Biochemist: The target is a bacterial TfoX family protein: MLTPEAVERLLATLNAARPVASRKMFGGVGLYCDGAFFGVIDDDLLYLKSDAETDPTYDGEDAAPWVLPQGPMPYRQIVPAILADSEKLGERIDMAVEIWRRKNAKKKPRQGK

The starting binder is a nanobody, numbered sequentially along its chain: QVQLQESGGGLVQAGGSLRLSCAASERTDDNFMTGWFRQGPGKEREFAAAIYPALEDNYYADSVKGRFTISRDNDKNTVYLQMNSLKPDDTAVYYCAAQRAYYNERTGRSEFYFYWGQGTQVTVSS

Predicted starting complex, target first:
Amino acid sequence: MLTPEAVERLLATLNAARPVASRKMFGGVGLYCDGAFFGVIDDDLLYLKSDAETDPTYDGEDAAPWVLPQGPMPYRQIVPAILADSEKLGERIDMAVEIWRRKNAKKKPRQGK
Amino acid sequence: QVQLQESGGGLVQAGGSLRLSCAASERTDDNFMTGWFRQGPGKEREFAAAIYPALEDNYYADSVKGRFTISRDNDKNTVYLQMNSLKPDDTAVYYCAAQRAYYNERTGRSEFYFYWGQGTQVTVSS
């Protein structure tokens, strides 16, 4: 479920940290920075890409994974303390963008709407 | 309705390879997910591999990671599952599945629906 006002607040918060474009997707909002898909908004919560290198940071905060019917996805919730700290949020966006870039080195970056 | 048709199943010796195809009646890049589930003898249907176009990524169950590769050909509305280093435990009926979302204006929520193919048998002999 997406509450338009909550989504607008999350997008404003994200854009204060890094230039973020968004695209509506099935059941949520997809997030792009510098053409890299780095995260989603689902059920009014923010989740960013994570991998084995970054998972320990999120584990230390009890950040929940994004869960789909087939199981947990490699995305972690941005907890309220991080969301409120623009510098740290920017670092988390940078981490997620780097994960996308490593997997998609030859792929053309996609723009949001 | 999305119609899904699998092909490419068969009998193969352990260590061998097979390539499954799933032809869709509509574009697969409009789906939230297109992928493969499998059901072995006496087991529940389990996730194997999927493409999530909106997430720009593919995901694999741990049991097949490194051995199976999912890919798509958008011009043919077809998703492929390349299965290498096959084991007897990979013996199963493999189902192509698609997940689409439809926005329900009455509830303000997206509703997800799965569409399933008929299945193709893969048998891996020891």

Where does it sit?

Structural biologist: Its CDR2 covers a hydrophobic patch around target M25, F37, W66 and M73, pairing acidic side chains with target K49, K103 and R110. CDR1 touches target L68, and CDR3 reaches target M1 and F26. All structures and binding outcomes here are computed, not measured.

Biochemist: Call the best design so far the parent. In the first step, is N31L going to bind worse?

Structural biologist: No, it is predicted to bind better and becomes the parent. Neither side chain at this CDR1 position steadily touches the target, so the benefit may be indirect. Elsewhere, binder E56, Y103 and G108 gain contacts with target F37, G27 and M1, respectively.

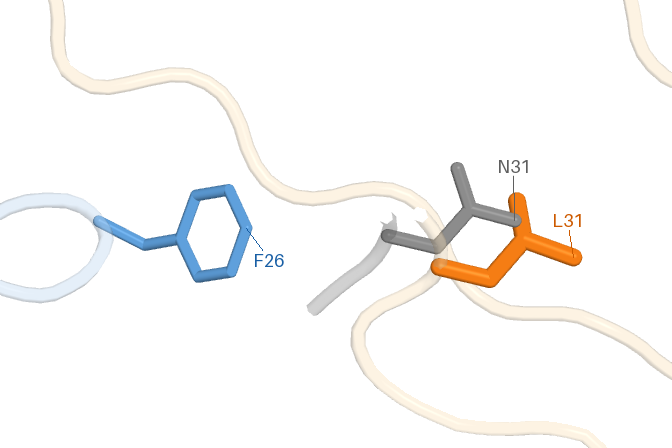
N31L and target F26, with the old side chain gray, the new one orange and the target blue. These views use one predicted model apiece and draw its polar contacts as dashes; only those that persist from model to model count as bonds in the text.

Biochemist: Could Y59L+S110K cost some grip?

Structural biologist: No, the predicted grip tightens greatly, and both substitutions stay. In CDR2, leucine still rests against target M73 and P74 but loses the hydrogen bond to Y75. In CDR3, lysine trades a hydrogen bond to the target's F26 backbone for contact with G27 and a salt bridge to D42. Charge pairing plausibly helps, though neither substitution appears alone.

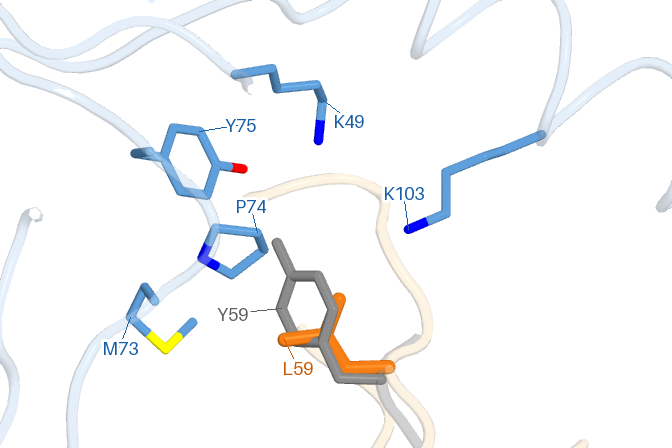
Y59L with target M73, P74 and Y75.

Biochemist: Would L59F outcompete this parent?

Structural biologist: No, it is expected to lose. The ring meets the same target M73 and P74, while binder F114 loses target Q70. Perhaps the extra bulk shifts the fit.

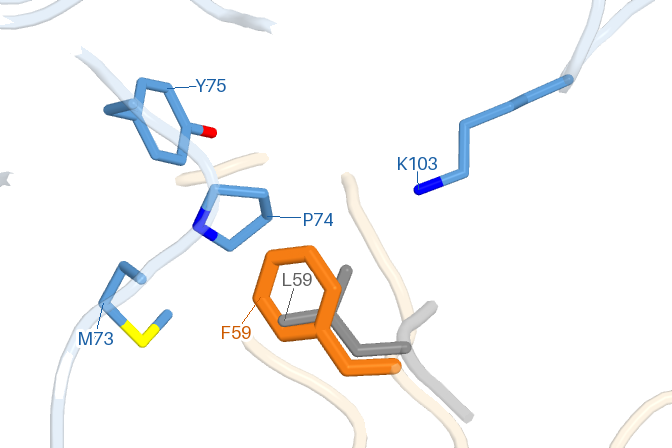
L59F with target M73, P74 and Y75.

Biochemist: I'm considering ordering E56L. Does it bind better or worse?

Structural biologist: Far worse, by prediction. This CDR2 leucine touches target F37 and W100 but cannot accept the hydrogen bond W100 gives glutamate. Hydrophobic contact seems a poor replacement.

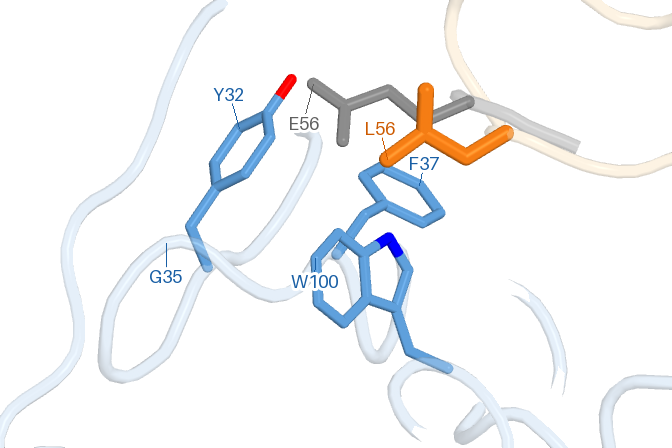
E56L with target F37 and W100.

Biochemist: Is F114Y going to bind worse?

Structural biologist: Yes, predicted binding falls sharply. This CDR3 phenylalanine lies against target P69 and Q70. Tyrosine exchanges that packing for a hydrogen bond to Q70, apparently a poor trade, and binder Y103 loses target G27.

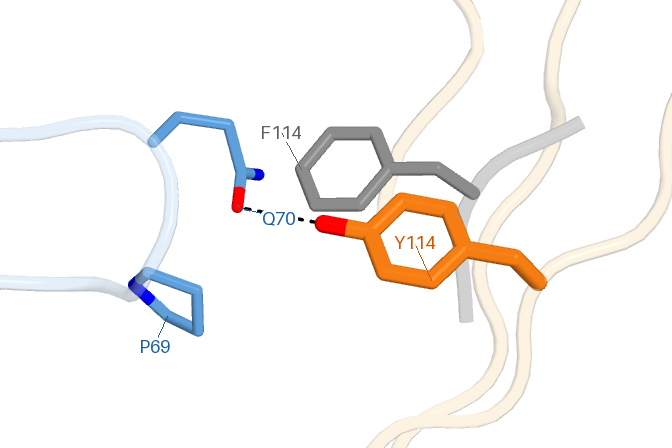
F114Y with target P69 and Q70.

Biochemist: Could Y103W+F112I loosen the grip?

Structural biologist: Yes, the modelled grip loosens greatly. Both sit in CDR3. Tryptophan leaves target F26 and G27 for M1, while isoleucine keeps target P69. Binder F114 also loses its packing, and either substitution could be responsible.

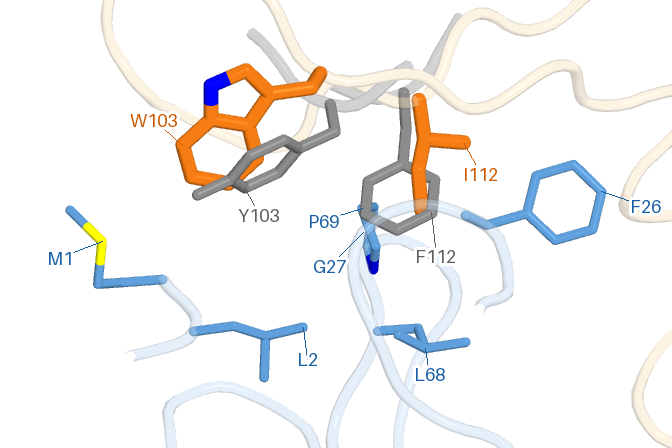
Y103W+F112I with target M1, F26, G27 and P69.

Biochemist: Would L55I outcompete the parent?

Structural biologist: No, it is predicted to lose. This CDR2 residue keeps target M25, F37 and W66 and even adds Y75, so the contacts don't explain the decline.

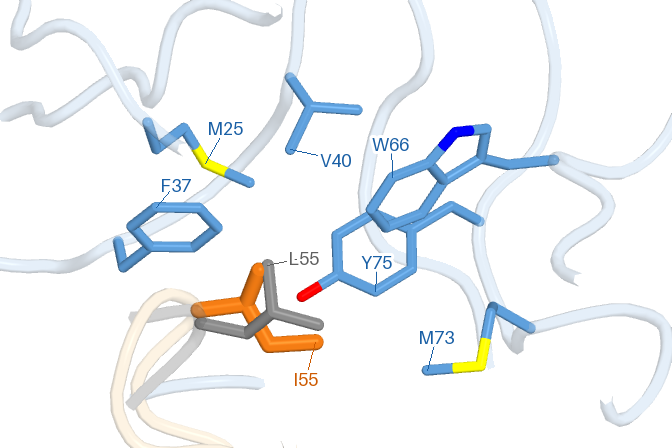
L55I with target M25, F37, W66 and Y75.

Biochemist: If I order Y103R+F112Y, should I expect better or worse binding?

Structural biologist: Better; predicted binding improves, and both carry forward. Arginine forms salt bridges with target D42 and D43, hydrogen-bonds to the G27 backbone and touches M1 and L2. Tyrosine keeps target P69 and adds L68. Binder K110 also gains a hydrogen bond to the target's F26 backbone. Another positive charge should suit that acidic pair, but the credit can't be divided.

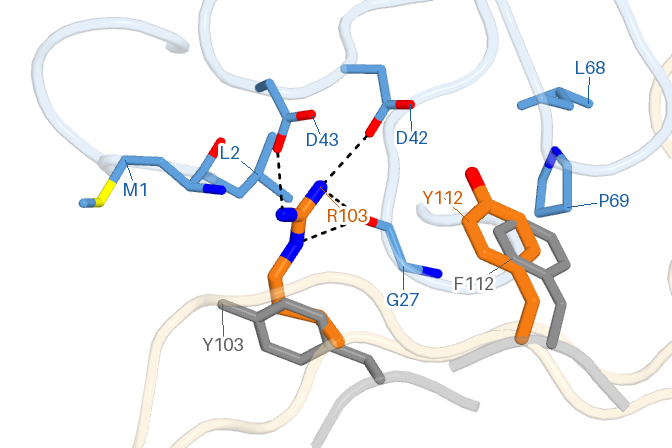
Y103R+F112Y with target G27, D42, D43, L68 and P69.

Biochemist: Is D30E+F32Y going to bind worse than this new parent?

Structural biologist: Yes, worse in the prediction. In CDR1, residue 30 still only grazes target F26, and residue 32 still meets target F26 and L68. Binder L55 loses a contact with target Y75, but nothing local explains the result.

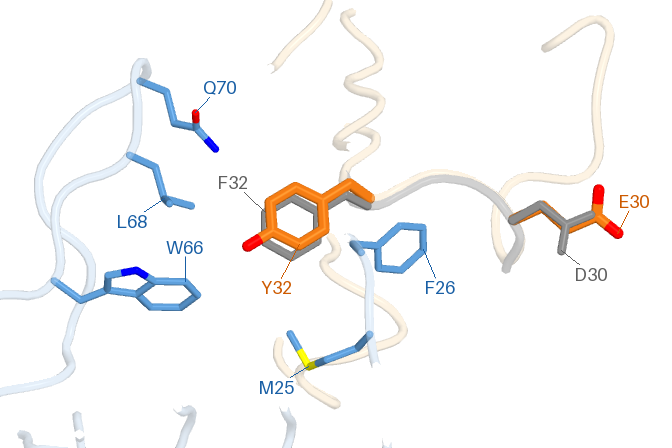
D30E+F32Y with target F26 and L68.

Biochemist: Could F114N cost some grip?

Structural biologist: Yes, a great deal of predicted grip. Small, polar asparagine has no lasting contact where the ring covers target P69 and Q70. CDR2 changes too: L55 gains a backbone hydrogen bond to target K49 but loses Y75, and binder E56 loses target F37.

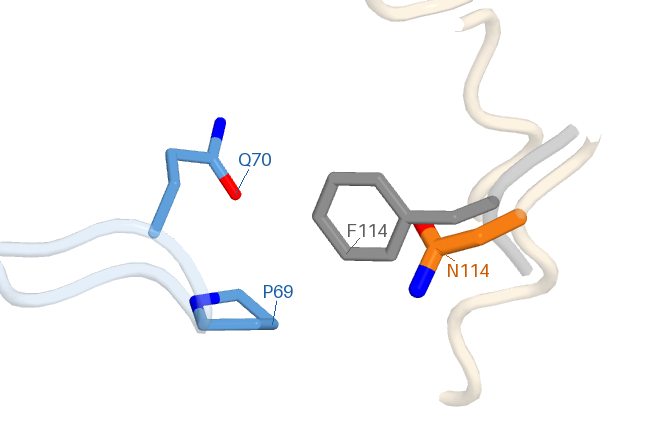
F114N with target P69 and Q70.

Biochemist: Would F114L outcompete the parent?

Structural biologist: No, it is expected to lose. Leucine also fails to hold target P69 and Q70, and several CDR2 contacts slip. Hydrophobicity alone seems insufficient without phenylalanine's reach and flat face.

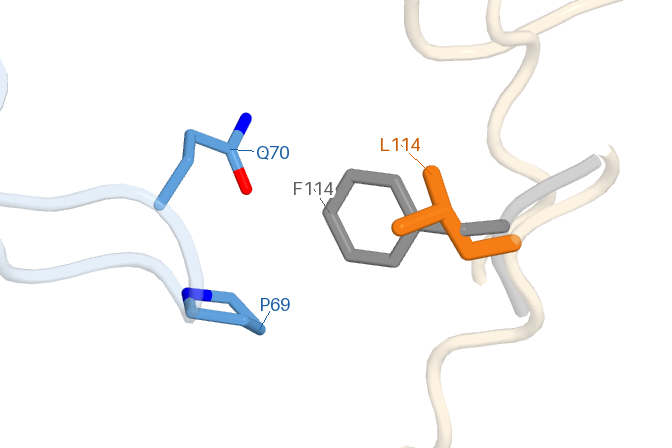
F114L with target P69 and Q70.

Biochemist: Suppose I order R103P. Better or worse?

Structural biologist: Worse; computed binding drops. Proline has neither the charge nor the length to reach target D42 and D43, and all of arginine's contacts disappear.

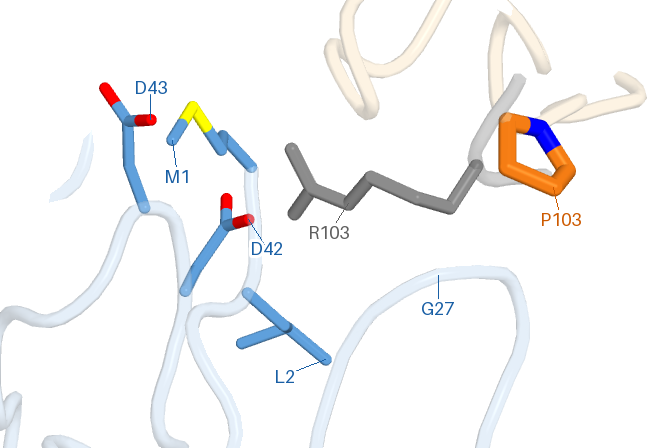
R103P with target G27, D42 and D43.

Biochemist: Is R103Y+F114W going to bind worse?

Structural biologist: Yes, it is predicted to be weaker. Tyrosine keeps only target M1, giving up the salt bridges, while tryptophan keeps target Q70 but loses P69. Either loss could matter.

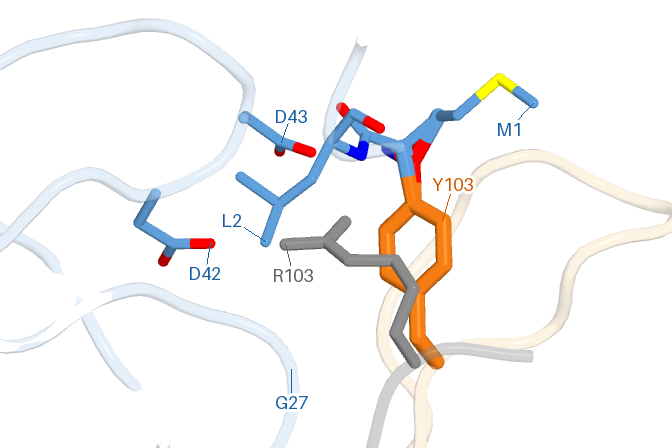
R103Y with target M1, D42 and D43.

Biochemist: Could K110N weaken the grip?

Structural biologist: Yes, the modelled grip loosens. Asparagine hydrogen-bonds to target D42 and the G27 backbone, but lysine's salt bridge to D42 goes, as does that of binder R103. Neutral hydrogen bonds apparently don't replace the charge.

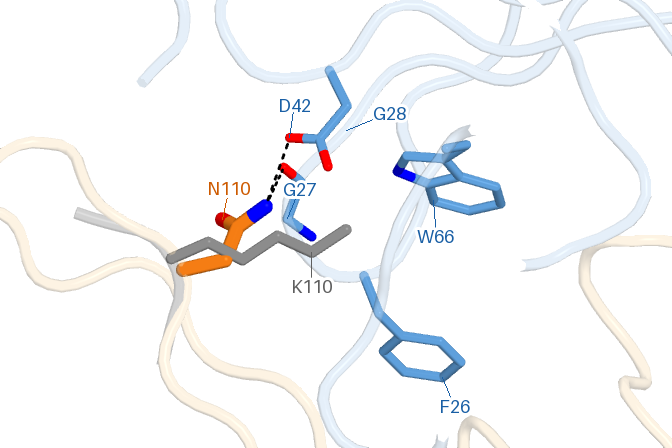
K110N with target F26, G27 and D42.

Biochemist: Would Y52M+E56I outcompete the parent?

Structural biologist: No, it is predicted to lose heavily. In CDR2, methionine keeps target M73 but loses the hydrogen bond to Q70. Isoleucine keeps target F37 but loses the W100 hydrogen bond and R110 salt bridge. This echoes E56L, though both substitutions may contribute.

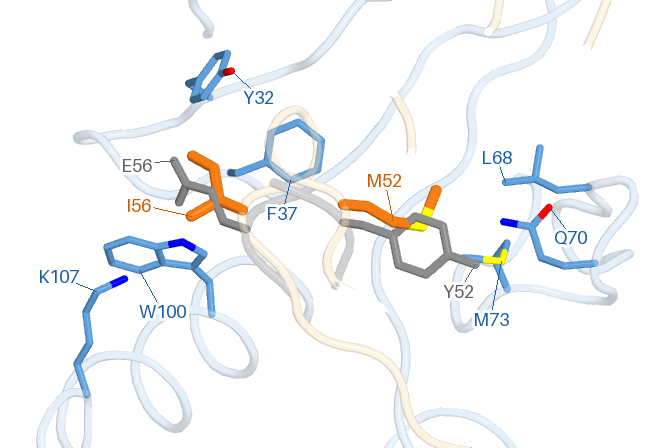
Y52M+E56I with target F37, Q70, M73 and W100.

Biochemist: And if I order F32Y+Y112F, is binding better or worse?

Structural biologist: Much worse, as computed. Both rings keep their target partners, but binder L55 loses target Y75, and binder K110 loses its hydrogen bond to the target's F26 backbone. Adding one hydroxyl and removing another may nudge the loops, though the size of the drop is hard to explain.

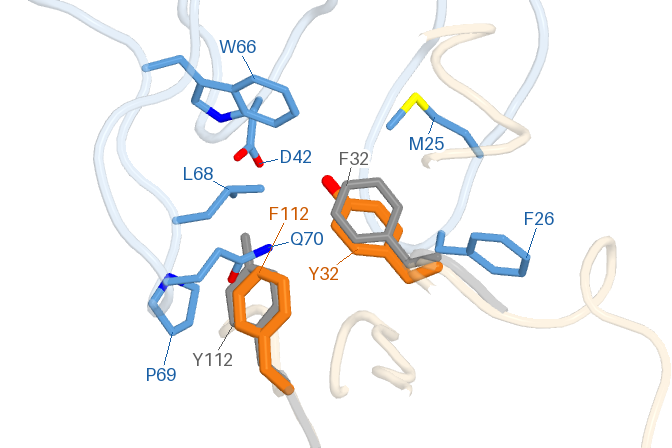
F32Y+Y112F with target F26, L68 and P69.

Biochemist: Which design comes out best?

Structural biologist: N31L+Y59L+Y103R+S110K+F112Y, predicted to bind far better than the start, with a confidently modelled interface: QVQLQESGGGLVQAGGSLRLSCAASERTDDLFMTGWFRQGPGKEREFAAAIYPALEDNLYADSVKGRFTISRDNDKNTVYLQMNSLKPDDTAVYYCAAQRAYRNERTGRKEYYFYWGQGTQVTVSS

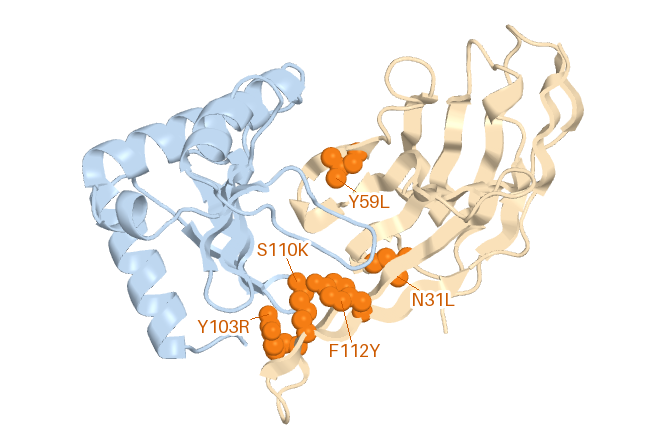
The final complex, with the target pale blue, the binder pale orange and side chains that differ from the start as orange spheres.

Biochemist: So what does this target want from a binder?

Structural biologist: The predictions favor closely fitted hydrophobic packing flanked by matched charges. In CDR2, that means leucine at 55 against target M25, F37 and W66, and leucine over phenylalanine at 59 against target M73 and P74. Glutamate at binder position 56 serves target W100 and R110. Binder Y52 bonds to target Q70 and binder D57 pairs with target K49 and K103, though no step isolates either.

In CDR3, they favor long, positive side chains at 103 and 110 facing target D42 and D43, and phenylalanine at 114 on target P69 and Q70. Binder F32 and Y112 around target L68 look worth keeping, on evidence from paired substitutions only, and binder L31 seems to help indirectly.

They disfavor removing the charges at binder positions 56, 103 and 110, and they caution against swaps that merely look conservative, such as L55I and F114Y.